Engineering a nanobody against a Burkholderia glumae fimbrial chaperone

The target is a fimbrial biogenesis chaperone from Burkholderia glumae.

Target sequence: MAARSSVGTSSDELCRVFELASKGTSADAPSQIHWRLIRAAGKQTLEGHNPTQYYISLVDVTLLSGPHKATADGGMIGPGETHAFPLSGEEIEAAGAKVHYTTVNDYGAFVDGETPVLPSGAALLK

Starting nanobody, numbered sequentially along the chain: QVQLQESGGGLEQAGDSLRLSCAASGLNFKYYGMGWFRQAPGKEREFVAYIGVSGSSTYYTNSVKGRFTISRDNAKNTVYLQMNSLKPEDTAVYYCARRELPRSPNRAENYDYWGQGTQVTVSS

Modelled complex:
């Protein structure tokens, strides 16, 4: 099913959690992934952070910048987790790049989307 | 120039196994996901299986799950379809294709290069 919730709370809290899970908000989760392009040791990796409460199943991801392309196999990103997608293809500059992805939703259907890549250097400042 | 060439089709009996191959030339094979489609007489071309660039991500149409296995060898620029427990309903021309658009892999419109096809016929 669509929603996964972990509960160890009162019966009132459980009711609220089940009500939220039944609303079907999982459809918006893939568009909320934060994508960063990581370069290390001559390799490119897309890092996808899932800030939502839903598991997100990705068929694959493609990093595009104009005519230039790099692709990674898919994976699952759990709630609050970050997953690394090693890229194959051209070296891509993060500025202006977009991630094109295909997900499998809770009903087994393929759903496409795209999301801009965050600047790769933003997390390095202290 | 991109070229895809299927091979391995033939006449089989129900329950038999058959392995199809698709050799790619003139394309950056390892940068693209690949699909198998099939077309029976009088039917639309339908999705069979998809494999991602490294071979670890695979998807199948429901009617072949558990019976067919897609795989790839990027060193040989080849994608394979192992077809076990064949049924008469599997009779079709099988096509391999290169996924061009990073969109739903089960839609033929998202593929830009296609092989000529190989006939698979399964008698009851």
């Amino acid at each position: 099913m669509a929603a996964r919730s972990s509960v160890g709370t009162s019966s009132d809290e459980l009711c609220r959690v089940f009500e939220l899970a039944s609303k079907g908000t999982s459809a918006d989760a893939p568009s909320q992934i934060h994508w960063r392009l990581i370069r290390a040791a001559g390799k490119q990796t897309l890092e996808g952070h899932n800030p939502t409460q839903y598991y997100i199943s990705l068929v694959d991801v493609t990093l595009l910048s104009g005519p230039h392309k790099a692709t990674a196999d898919g994976g699952m990103i759990g709630p609050g987790e970050t997953h690394a997608f090693p890229l194959s293809g051209e070296e891509i500059e993060a500025a202006g790049a977009k991630v094109h992805y295909t997900t499998v939703n809770d009903y087994g259907a393929f759903v496409d989307g795209e999301t801009p890549v965050l600047p790769s250097g933003a997390a390095l400042l202290k | 120039q991109v070229q895809l060439q299927e091979s391995g089709g033939g006449l089989e009996q129900a329950g038999d196994s058959l392995r199809l191959s698709c050799a790619a030339s003139g394309l950056n094979f390892k940068y693209y996901g690949m699909g198998w489609f099939r077309q029976a007489p009088g039917k639309e071309r339908e999705f069979v299986a998809y494999i991602g660039v490294s071979g670890s991500s695979t998807y199948y149409t429901n009617s072949v799950k558990g019976r067919f296995t897609i795989s790839r060898d990027n060193a040989k620029n080849t994608v394979y379809l192992q077809m076990n427990s064949l049924k008469p309903e599997d009779t079709a021309v099988y096509y391999c294709a290169r996924r061009e658009l990073p969109r739903s892999p089960n839609r033929a419109e998202n593929y830009d290069y296609w092989g000529q096809g190989t006939q698979v016929t399964v008698s009851s």

All structures and outcomes here are computed rather than measured, so real binding may differ.

With Y59→K/R99→K in the nanobody, predicted binding drops sharply. In the parent, Y59 in CDR2 lies against target V59, V104 and F110, while R99 in CDR3 forms a salt bridge with target D60 and a hydrogen bond to target T102. The variant cannot be placed reliably, so its contacts are unknown. A charge on that hydrophobic patch is a plausible problem, but this pair cannot separate the two changes.

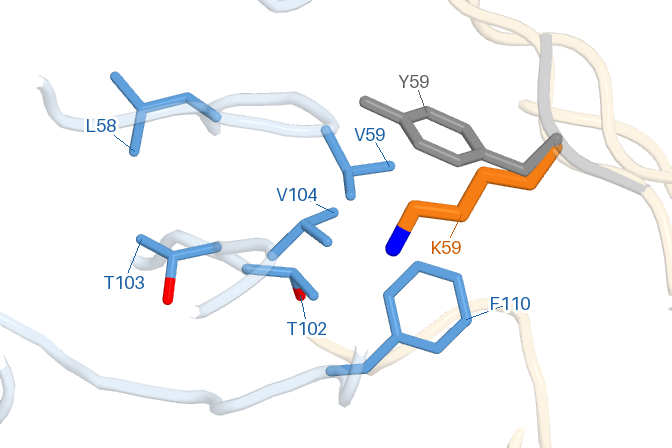
Y59→K laid onto the parent's pose near target V59, V104 and F110, with the old side chain gray, the new one orange and target residues blue. Throughout, dashed lines are the polar contacts of just the one model drawn; only those that persist from model to model count as bonds in the text.

In silico, the G33→P variant's affinity improves greatly over the parent's. The CDR1 glycine has no consistent contact, whereas proline rests against T71 on a target strand. Its ring probably fills a small gap and may also stiffen the loop. This variant becomes the parent.

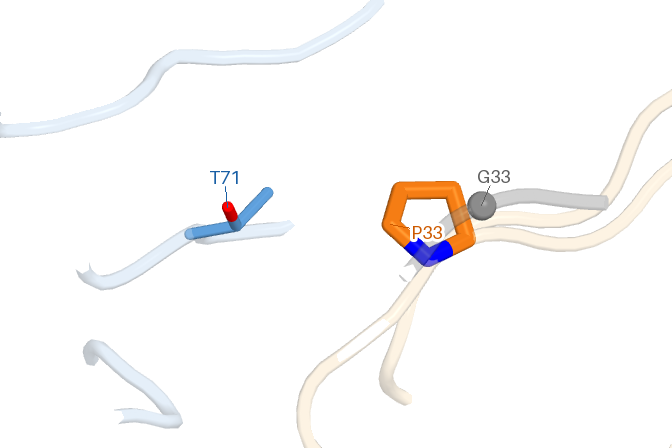
G33→P beside target T71.

So, Y59→Q/P105→Y versus the parent: the variant is predicted to bind far more weakly. Both original residues touch target F110, and no dependable binding geometry emerges once they are replaced. Glutamine may cover the nonpolar surface poorly, while tyrosine may crowd it or reshape CDR3. Either could account for the loss.

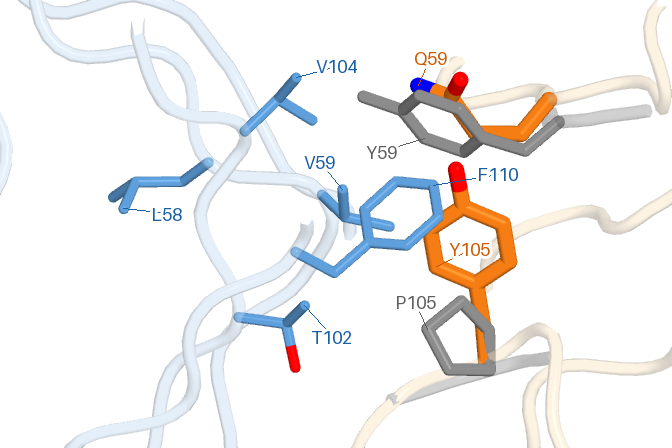
Y59→Q/P105→Y near target V59, V104 and F110.

It seems from the prediction that S54→K/S57→D binds much less strongly than the parent. Both CDR2 serines hydrogen-bond to target D73. K54 keeps the backbone bond and reaches target P86 and S88, but gives up the side-chain bond. D57 trades its hydrogen bonds with target V59 and D73 for one to the backbone of target G74. It still sits against D73, so repulsion between the carboxylates may outweigh the gains, which include binder P105 meeting target V59.

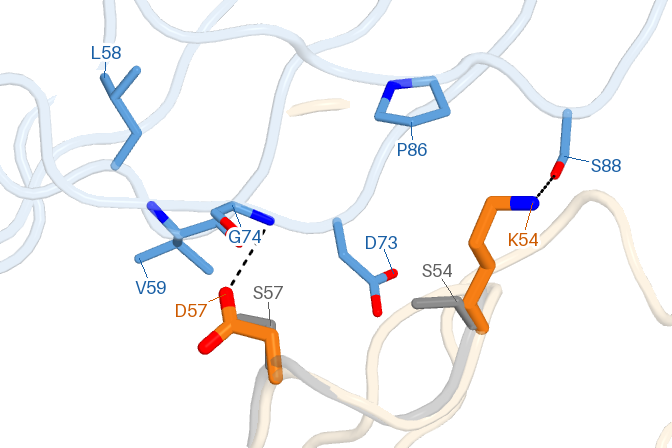
S54→K/S57→D with target V59, D73, G74, P86 and S88.

Engineered into the parent, P33→I/Y50→R loosens modelled binding severely. It replaces both the proline against target T71 and a CDR2 tyrosine that touches target V59 and hydrogen-bonds to target D60. Arginine might look like a natural partner for D60, yet the variant has no trustworthy pose. The new side chains may simply fit poorly, though neither can be singled out.

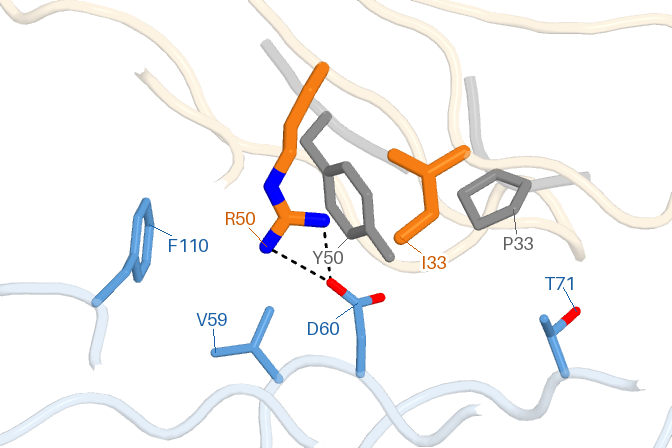
P33→I/Y50→R with target V59, D60, T71 and F110.

The consequence of Y31→D/S54→R is stronger predicted binding. In CDR1, D31 keeps the tyrosine's contacts with target loop residues S88 and G89 and adds a hydrogen bond to the G89 backbone. R54 loses serine's side-chain bond to target D73 but retains the backbone one, lies along target P86 and bonds to the backbone of target L87. Both changes engage the same loop's main chain, and either may supply the gain. Both carry forward.

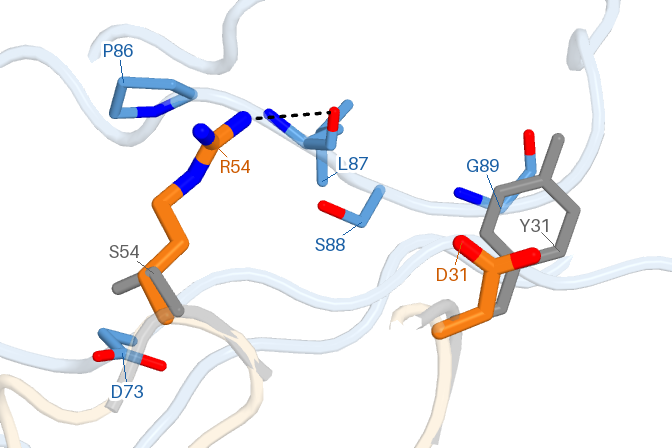
Y31→D/S54→R with target D73, P86, L87, S88 and G89.

Given R54→Q/P102→L, computed binding falls below the new parent's. Q54 bonds to the backbones of target D73 and P86 but no longer reaches L87. In CDR3, L102 keeps its contacts with target H100 while exchanging target T62 for L64. Binder P33 also loses touch with target T71, suggesting that the pair shifts how the nanobody sits.

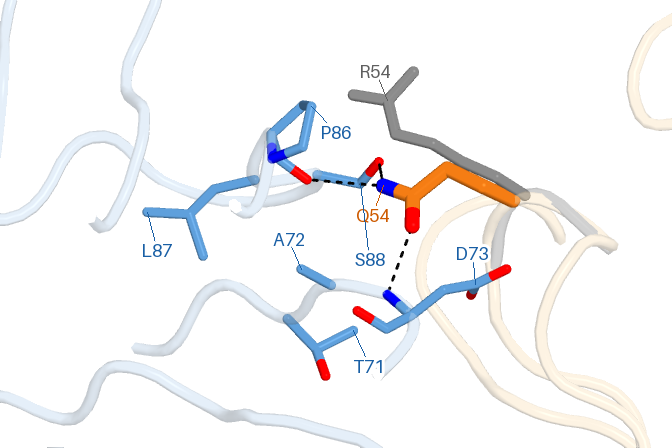
R54→Q near target D73, P86 and L87.

In silico, affinity for the target with P102→H/P105→L declines relative to the parent. H102 touches target L64, giving up proline's contacts with target T62 and H100, including a backbone hydrogen bond. L105 still covers target V59 and F110, while binder R103 leaves target D112. The contacts point toward position 102, although losing either proline could make CDR3 floppier.

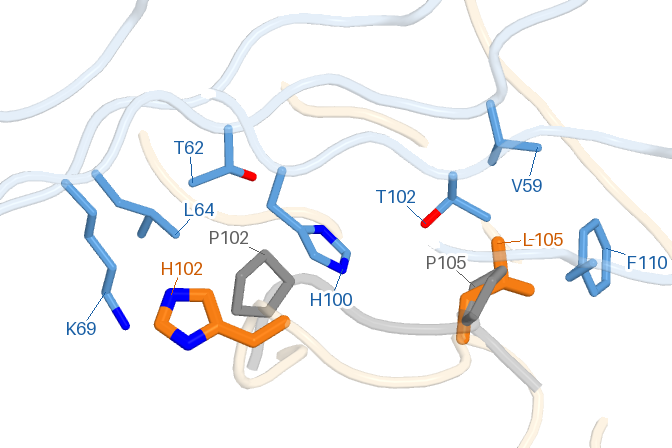
P102→H/P105→L with target V59, T62, L64, H100 and F110.

So, E100→D versus the parent: they are expected to bind about equally. The shorter CDR3 acid keeps both the salt bridge and the backbone hydrogen bond to target K69, suggesting that either length will do. Binder P102 loses its backbone bond to target H100 at no evident cost. The parent keeps E100.

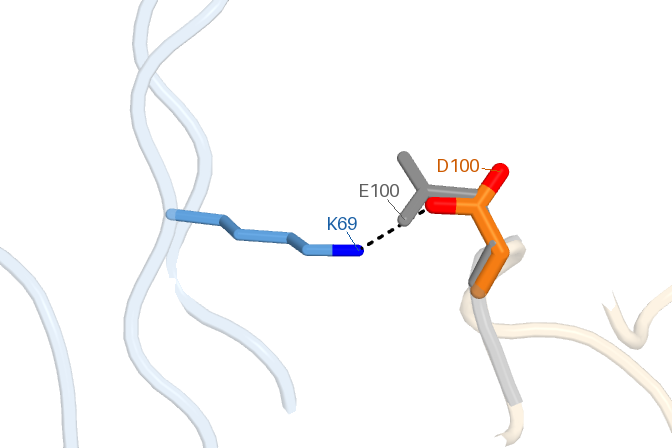
E100→D beside target K69.

The N106→R variant seems, as modelled, to bind about as strongly as the parent. Either CDR3 side chain leans on target F110, and the added charge finds no partner. Binder R103 loses its contact with target D112, apparently to little effect. The change is not kept.

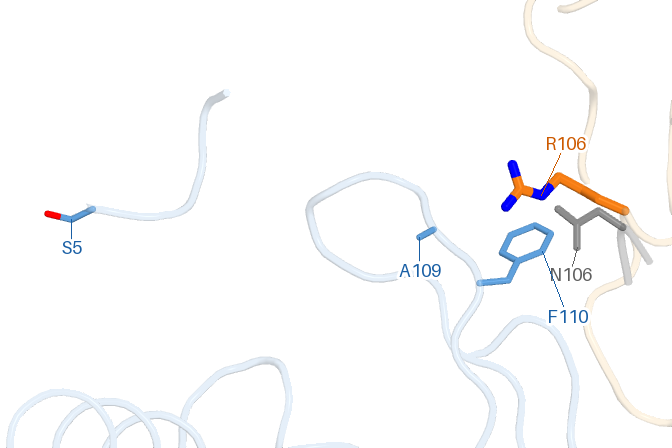
N106→R near target S5, A109 and F110.

Built into the parent, Y59→I/R107→L preserves predicted binding. I59 holds target V59 and F110 but misses V104, and binder R103 again separates from target D112. Binder position 107 makes no lasting contact as either residue. Compared with the lysine and glutamine variants, this suggests that position 59 needs hydrophobic character more than an aromatic ring. The parent stays unchanged.

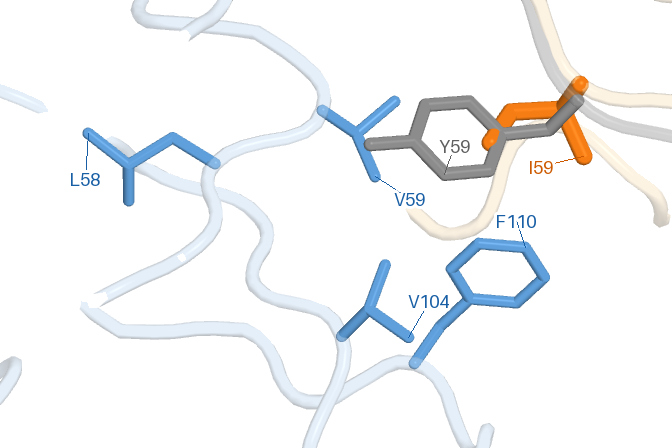
Y59→I with target L58, V59, V104 and F110.

The consequence of R99→K/R103→G is tighter computed binding. K99 maintains the salt bridge to target D60. G103 gives up arginine's contact with target D112 and makes a backbone hydrogen bond to target T102, perhaps because glycine lets CDR3 settle closer to that strand. Binder P102 loses its bond to target H100. Neither change is isolated, but seeing K99 tolerated makes Y59→K the likelier culprit in the first variant. This pair joins the parent.

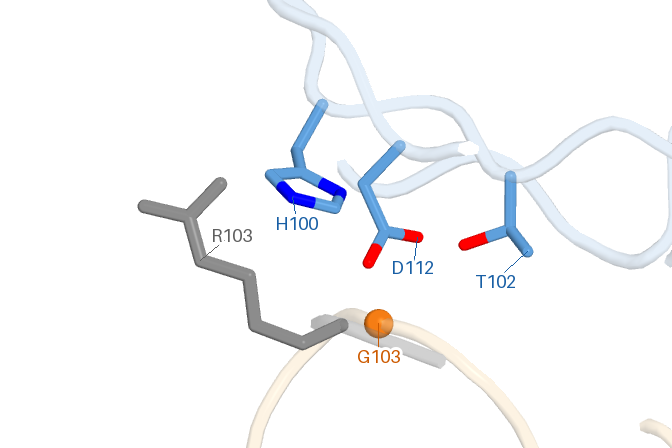
R103→G with target H100, T102 and D112.

With D31→T/K99→Y, predicted binding drops. T31 still touches target S88 and G89 but lacks the hydrogen bond to the G89 backbone. Y99 rests against target D60 without a salt bridge, and binder Y50 loses its own bond to that aspartate. A new bond from binder R54 to target S88 apparently cannot make up for these polar losses.

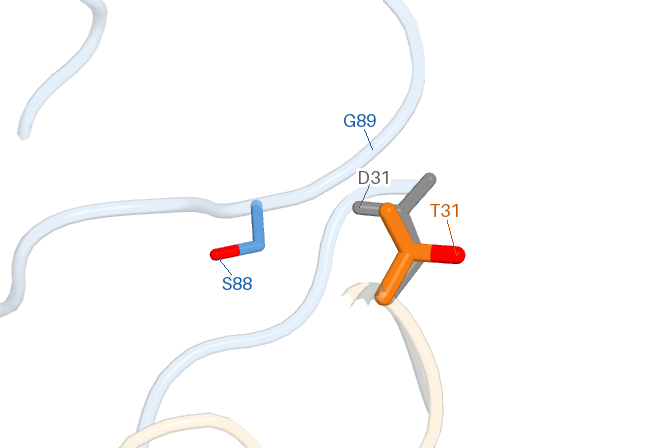
D31→T beside target S88 and G89.

In silico, the K30→R variant's affinity is on par with the parent's. Both side chains only graze target S88 from CDR1, so exchanging one positive residue for another probably alters little. K30 stays.

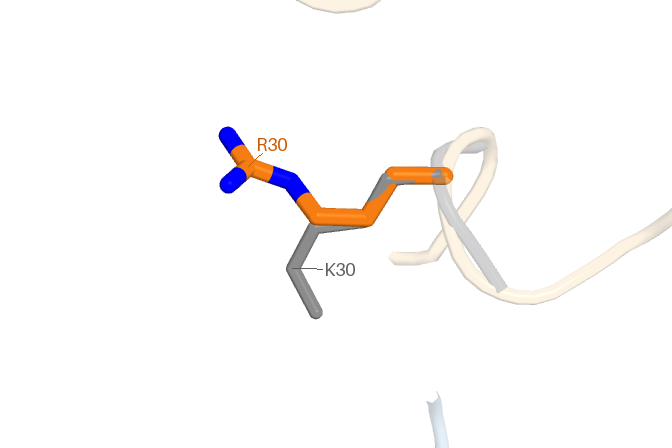
K30→R, with no target residue near enough to draw.

So, R54→P versus the parent: the variant is expected to bind much more weakly. Proline touches target D73 but loses the backbone hydrogen bond to it, along with arginine's bonds to the backbones of target P86 and L87. That fits a residue with neither a backbone NH nor a long polar side chain. Binder V53 gains a main-chain bond with target D73 but leaves target T71, and binder D31 detaches from target G89, so the disruption appears to spread.

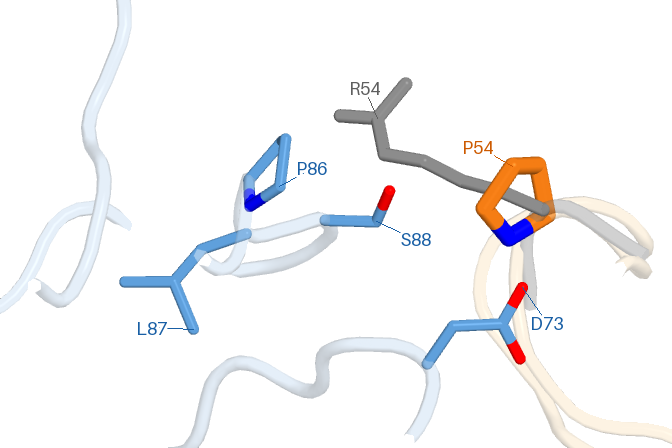
R54→P with target D73, P86, L87 and S88.

The best design overall carries Y31→D/G33→P/S54→R/R99→K/R103→G. Its interface is confidently modelled, and it is predicted to bind far more strongly than the starting nanobody.

Final sequence: QVQLQESGGGLEQAGDSLRLSCAASGLNFKDYPMGWFRQAPGKEREFVAYIGVRGSSTYYTNSVKGRFTISRDNAKNTVYLQMNSLKPEDTAVYYCARKELPGSPNRAENYDYWGQGTQVTVSS

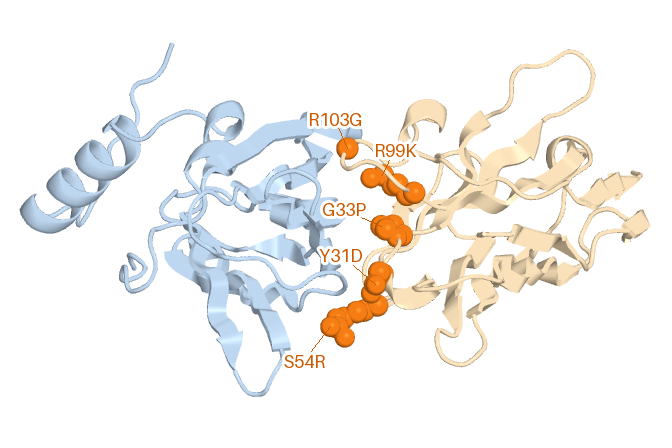
The whole final complex, with the target pale blue, the binder pale orange and side chains that differ from the start as orange spheres.

For this target, the predictions favor nonpolar cover over its V59, V104 and F110 patch, supplied by tyrosine or isoleucine at binder position 59 together with Y50 and P105. They also favor matched charges: lysine or arginine at binder 99 for target D60, and either acid at binder 100 for target K69. Around target D73, the preferred arrangement is a hydrogen-bonding CDR2 backbone with small, neutral serines at 56 and 57.

Binder P33 against target T71 is the one gain traced to a single change. Binder D31 and R54, which bond to the backbone of the target's 86–89 stretch, are favored as a pair, as is G103 alongside K99. Binder positions 30, 106 and 107 tolerate the changes tried. The clearest thing to avoid in the binder is proline at 54. With less certainty, because the changes come in pairs, the predictions also disfavor lysine or glutamine at 59, an acid at 57, losing the positive charge at 99, arginine at 50, and bulkier replacements for the prolines at 33, 102 and 105.